Client: How does a nanobody grip a surface where charged side chains, which favor water, lie among hydrophobic ones, which favor burial? My target is a transposase IS204/IS1001/IS1096/IS1165 zinc-finger domain-containing protein.

Target sequence: MPAISYRGRAHPYLENKIPTLDDADGLGQFVRAGCGRCKTIRFHRPAEIRELIGQNIHILHLQGRFRCDQCGAKEYMTVEFKTLLAREIPGLVVRELVEVQWVKKPLWRDRRL

Starting nanobody: QVQLVESGGGLVQAGGSLRLSCAASESLDSNFAVGWFRQAPGPEREFVATISWGDGSTYYRNSVKGRFTISRDNAKNTVYLQMNNMKPEDTAVYYCAASGLISLNSGRTDAYWGQGTQVTVSS

Consultant: It has to cover nonpolar surface while finding partners for the polar groups it buries. No binder here has been made or assayed; structures and outcomes alike are computed. Numbering runs sequentially along each chain, without an antibody scheme.

At the start, the binder's CDR3 loop pairs its backbone with target R65 and R67, while its framework rests against target G54 and W102. Every swap is in the binder, and each variant is compared with the reference, the best design so far.

Client: What does G100Y do? This CDR3 glycine hydrogen-bonds to target R65 through its backbone.

Consultant: The variant is predicted to bind worse, so glycine stays. No reliable pose emerges, but a bulky ring may not fit where the loop runs so close to the target.

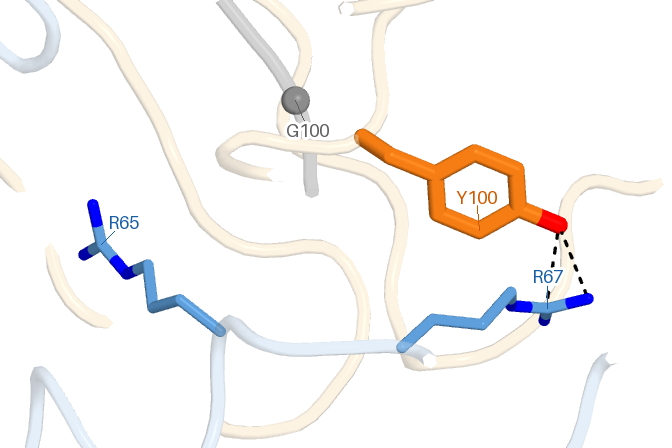
G100Y beside target R65 and R67, with the old side chain in gray, the new one in orange and target residues in blue. These views use one predicted model apiece and draw its polar contacts as dashes; a bond that most other predictions lack is treated as absent in the text.

Client: And S99K next door? That serine also bonds to target R65 through its backbone.

Consultant: The score is essentially unchanged, and the starting design remains the reference. The lysine's placement is too uncertain to assign it contacts.

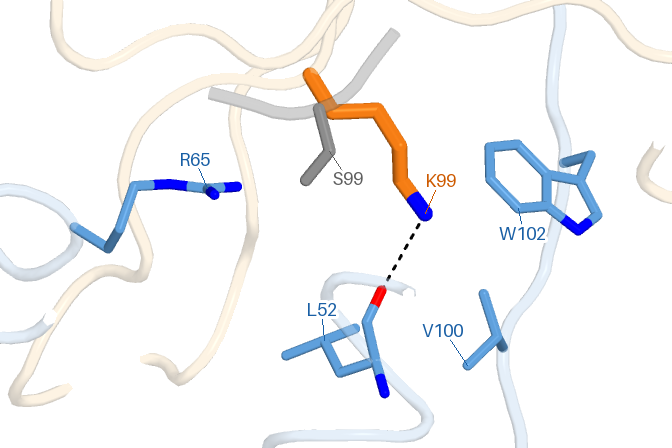
S99K with target L52, R65, V100 and W102.

Client: Suppose S99R comes with N31D. In CDR1, N31 hydrogen-bonds to target K74 and, like S99, bonds through its backbone to target R65.

Consultant: That is a predicted gain, and both swaps enter the reference. D31 forms a salt bridge with target K74, while R99 lies against target I53 and bonds to the backbone of target L52. Charge pairing and arginine's reach may both help, though their contributions cannot be separated.

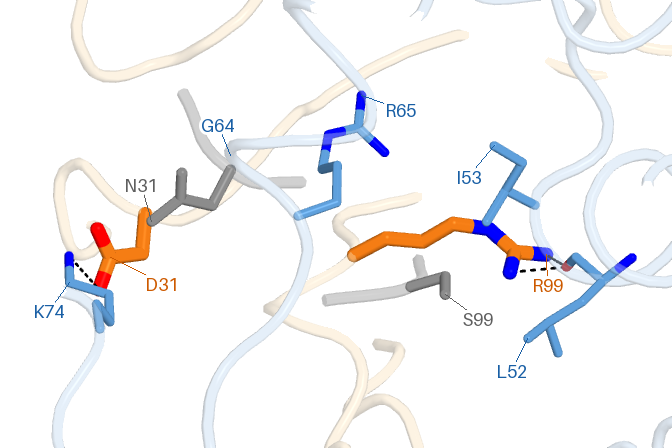
S99R and N31D among target L52, I53, R65 and K74.

Client: What about A33D? This CDR1 alanine now only grazes target R65.

Consultant: The modelled interaction gets much stronger, and D33 is carried forward. It sits against target R65 and forms a salt bridge with it, while binder R99 shifts its hydrogen bonding to target Q55 and the backbone of target I53. The likely benefit is a negative partner for the target's arginine, especially with the binder's own positive R99 nearby.

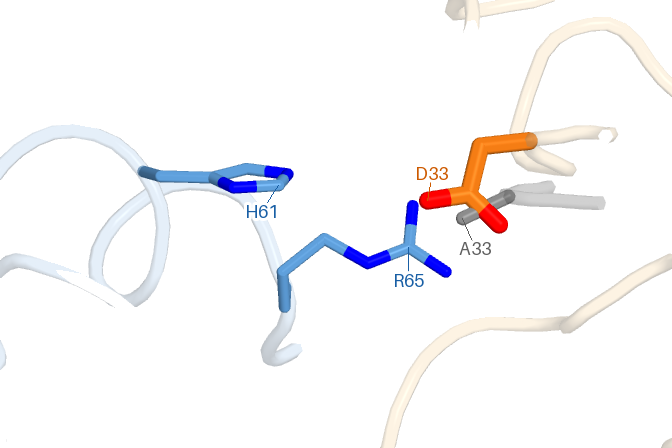
A33D near target H61 and R65.

Client: How do R99H and I102H fare together? R99 has the bonds you describe, while I102 touches target L52 and F66 and pairs its backbone with target R65 and R67.

Consultant: By the model, this variant is far less likely to bind, and it is dropped. There is no dependable structure to inspect. Histidine is shorter than arginine and more polar than isoleucine, so either swap could be responsible.

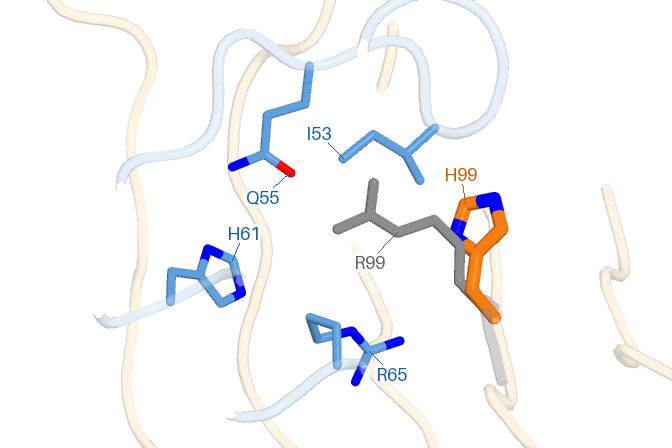
R99H, laid onto the earlier design's pose, with target I53, Q55, H61 and R65.

Client: What happens with S103Y? The CDR3 serine rests on target D69.

Consultant: A large predicted loss follows, so the reference keeps serine. The tyrosine touches target R67 as well as D69, but binder D31 and R99 lose their backbone bonds to target R65. Accommodating the ring in this loop may pull other contacts out of position.

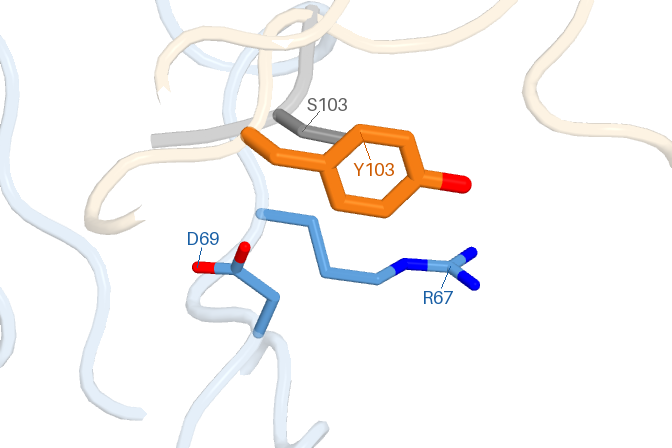
S103Y beside target R67 and D69.

Client: And D31N with D33A? Those aspartates form salt bridges with target K74 and R65, respectively.

Consultant: The variant is far inferior by the score, and both acids stay. It has no trustworthy pose, but the result fits a need for negative charge opposite these basic residues. R99 without the acids appears insufficient.

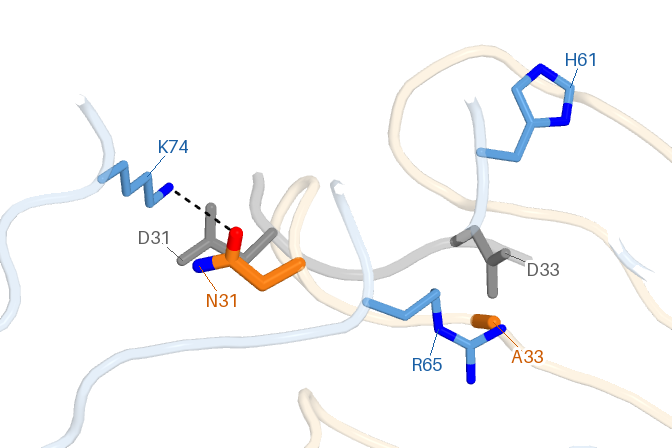
D31N and D33A with target H61, R65 and K74.

Client: What if L101P accompanies S103Y? L101 lies against target R65, R67 and K74, and S103 against target D69.

Consultant: The pair is predicted to bind better and becomes part of the reference. P101 touches target R67, and Y103 covers target R67 and D69. Binder D31 moves its salt bridge from target K74 to R67, and binder I102 reaches target I49.

Since S103Y alone is a large predicted loss, proline makes the difference when tyrosine is present. Its restricted backbone may hold the loop in a shape that accommodates the ring.

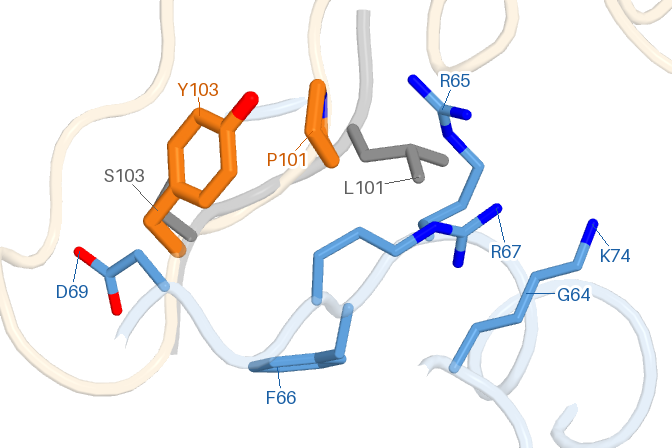
L101P and S103Y among target R65, F66, R67, D69 and K74.

Client: Take D29N with P101L. D29 in CDR1 has no lasting target contact, and P101 touches target R67.

Consultant: The modelled interaction gets weaker, so neither is kept. Leucine touches target R65 and R67, but binder D31 no longer nestles against target R67, and binder I102 leaves target I49. Losing proline's constraint is a plausible cause, though this pair alone cannot establish it.

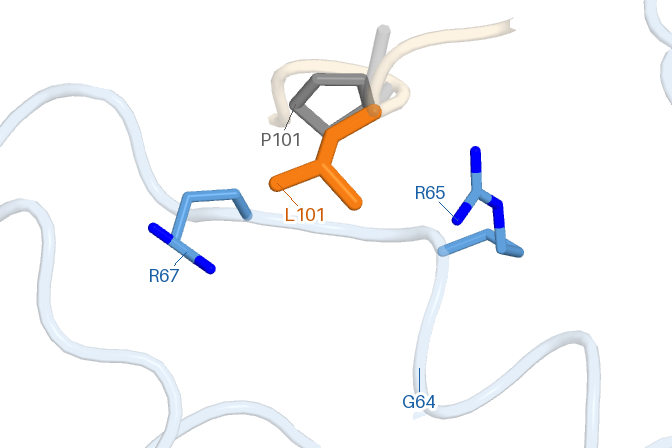
P101L near target G64, R65 and R67.

Client: What about Y112N, at the end of CDR3? The tyrosine only brushes target K105.

Consultant: It is predicted to bind far worse, and tyrosine stays. Asparagine brushes the same lysine, so the local contact does not explain the result. Elsewhere, binder D33 and R99 each lose a contact with target R65, hinting that the ring supports the loop's shape.

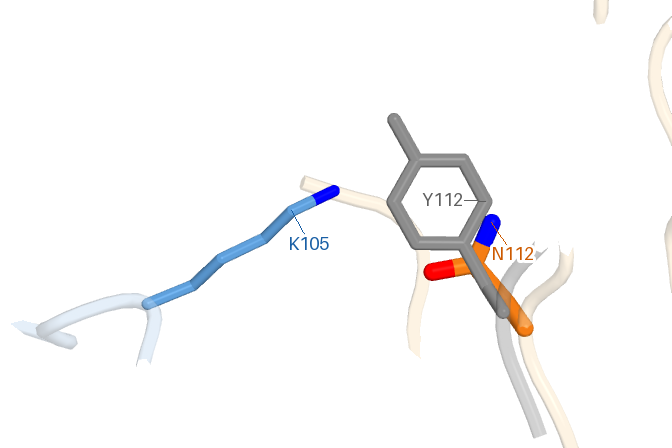
Y112N beside target K105.

Client: And Y112V, at that same spot by target K105, together with Y59L? In CDR2, Y59 leans on target H58 and H61.

Consultant: This is a large predicted loss, leaving the reference as it is. L59 retains only target H61, and V112 has no consistent partner. Less coverage of the histidines or poorer loop support could account for it.

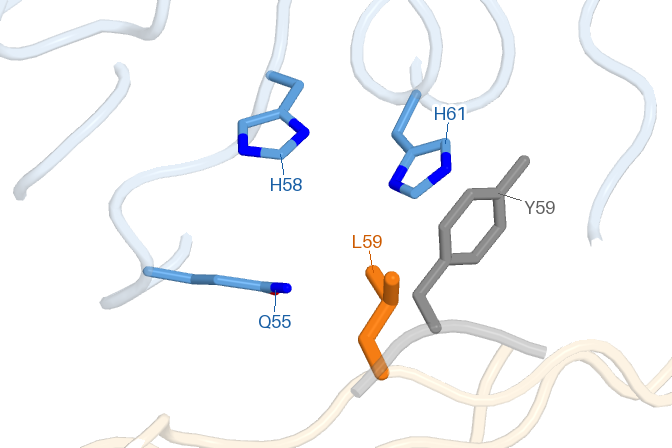
Y59L with target Q55, H58 and H61.

Client: What does D29N do alone, given that the aspartate has no steady partner on the target?

Consultant: Predicted binding stays about level, and the reference keeps D29. Asparagine finds no partner either. That points to P101L as the likely source of the loss when the two are combined.

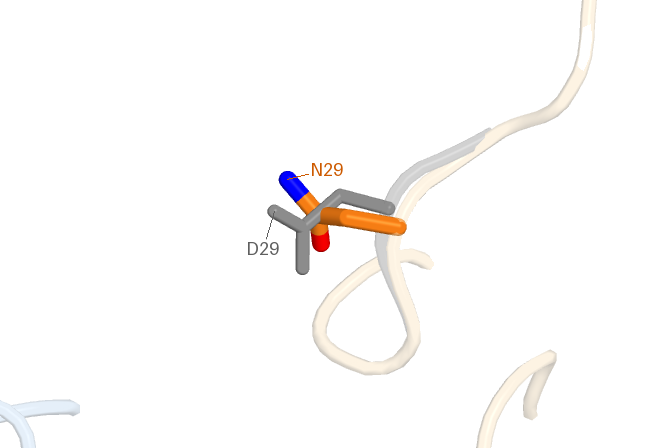
D29N, with no target residue close enough to be drawn.

Client: Consider D33L with Y103S. D33 makes the salt bridge to target R65, and Y103 covers target R67 and D69.

Consultant: The modelled interaction becomes much weaker, and both swaps are set aside. Leucine still touches target R65 but cannot balance its charge, while serine reaches only target D69. Either the missing salt bridge or the missing ring could matter.

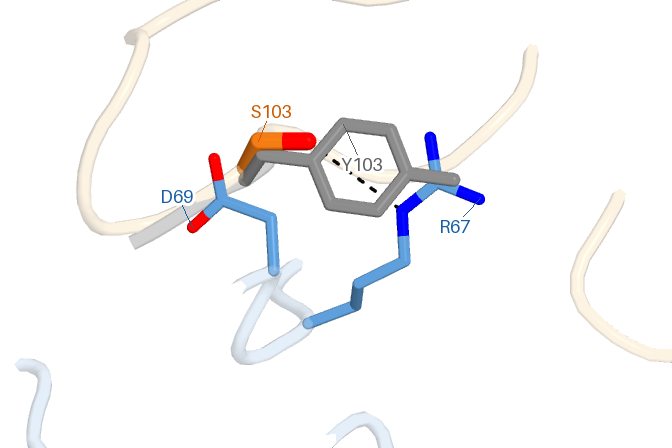
Y103S near target R67 and D69.

Client: How about P101L with N105H? P101 rests on target R67, while N105 hydrogen-bonds to target T40 and D69, and through its backbone to target D69 and R95.

Consultant: By the score it is far inferior, so the reference holds. Leucine touches target R65 and R67. Histidine keeps most of asparagine's bonds and reaches target Q70, but loses the side-chain bond to target D69. That may add to the cost of removing proline, although histidine's own effect is not isolated.

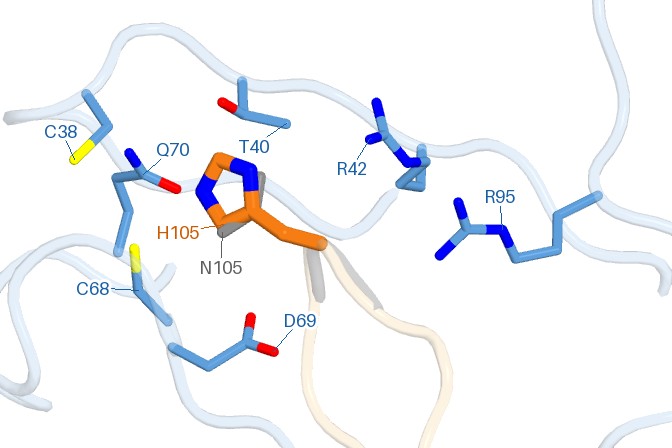
N105H among target T40, R42, D69, Q70 and R95.

Client: What comes of D33W with I102Q? D33 pairs with target R65, and I102 sits among target I49, L52 and F66.

Consultant: The model makes this variant much less likely to bind, and it is not adopted. Without a credible pose, I can only infer from chemistry: tryptophan replaces a complementary charge with bulk, and glutamine brings a polar amide to a hydrophobic patch.

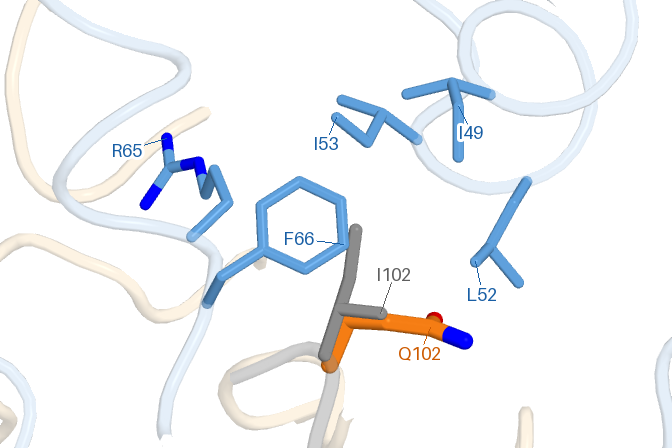
I102Q with target I49, L52, I53, R65 and F66.

Client: And P101L with T109D? The proline contacts target R67, and the CDR3 threonine contacts target L52.

Consultant: Predicted binding is far worse, so neither carries forward. Leucine again touches target R65 and R67, and aspartate remains against target L52. A charge beside that nonpolar side chain may be costly, but the loss of proline clouds the attribution.

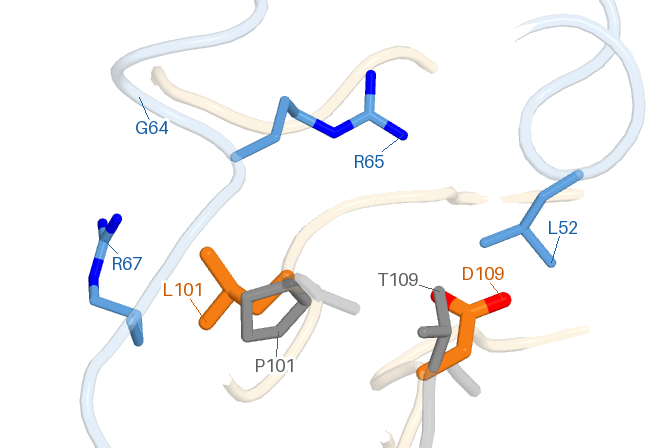
P101L and T109D near target L52, G64, R65 and R67.

Client: How does P101N do by itself, replacing the proline that rests on target R67?

Consultant: The modelled interaction gets far weaker, so proline stays. Asparagine still touches target R67, and binder D31 regains its salt bridge to target K74. However, close packing is lost between binder D31 and target R67, binder D33 and target R65, and binder Y59 and target H58. Neither polar asparagine nor nonpolar leucine stands in for proline here, which suggests that its hold on the backbone is what matters.

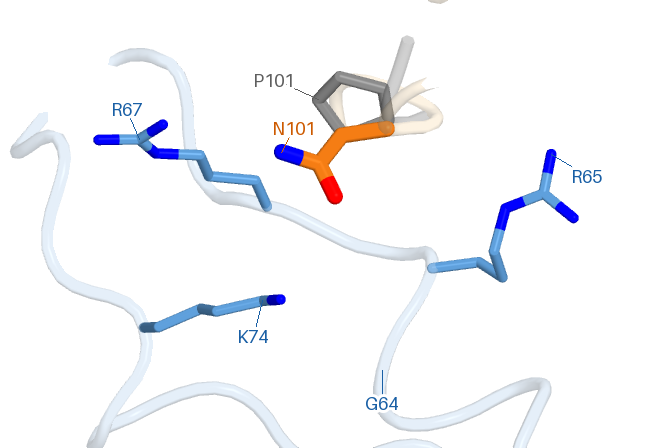
P101N with target G64, R65, R67 and K74.

Client: What about G107E with T109R? G107 lightly touches target R95, and T109 lies on target L52.

Consultant: The result is a predicted loss, and the reference is unchanged. Glutamate forms no stable contact, even with target R95 nearby, and arginine only skims target L52 and I53. The loop may miss glycine's flexibility or threonine's compact fit.

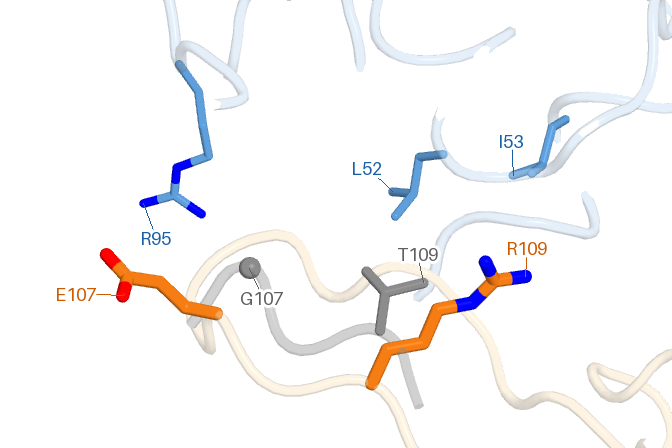
T109R and G107E with target L52, I53 and R95.

Client: Which design comes out best overall?

Consultant: The one carrying N31D, A33D, S99R, L101P and S103Y. It is predicted to bind far better than the starting nanobody, and its interface is modelled with confidence.

Its sequence: QVQLVESGGGLVQAGGSLRLSCAASESLDSDFDVGWFRQAPGPEREFVATISWGDGSTYYRNSVKGRFTISRDNAKNTVYLQMNNMKPEDTAVYYCAARGPIYLNSGRTDAYWGQGTQVTVSS

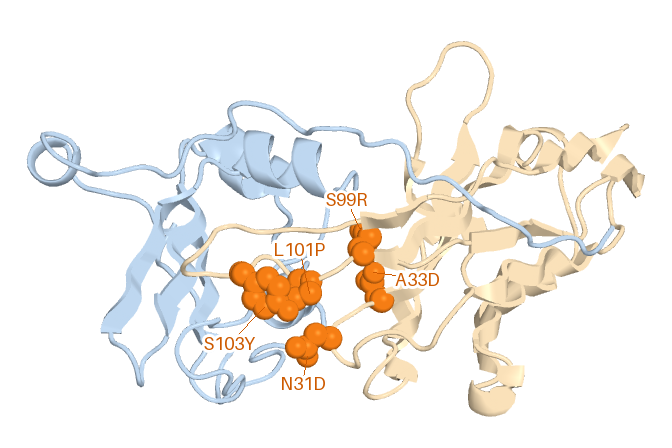
The whole final complex, with the target in pale blue, the binder in pale orange and side chains that differ from the start as orange spheres.

Client: So what does this target want from a binder?

Consultant: The predictions favor aspartates at binder positions 31 and 33, facing target R67 and R65, with the clearest evidence for D33. They also favor a CDR3 whose backbone pairs with that stretch of the target, with a small G100 and a rigid P101. Y103 is favored only alongside that proline, and the gain with R99 is seen only together with D31.

Nonpolar side chains complete the modelled grip: binder I102 meets target I49, L52 and F66, and binder L104, never varied here, covers target A33, G34 and C35. Binder N105 and S106 supply hydrogen bonds to target D69. Keeping binder Y112 is favored despite its slight contact, while the case for binder Y59, I102, N105 and T109 rests on contacts and paired swaps.

The predictions argue against removing the acids at 31 and 33, adding a large ring at 100, or replacing the proline while Y103 is present. More tentatively, they disfavor polar side chains at 102 and charged ones at 109.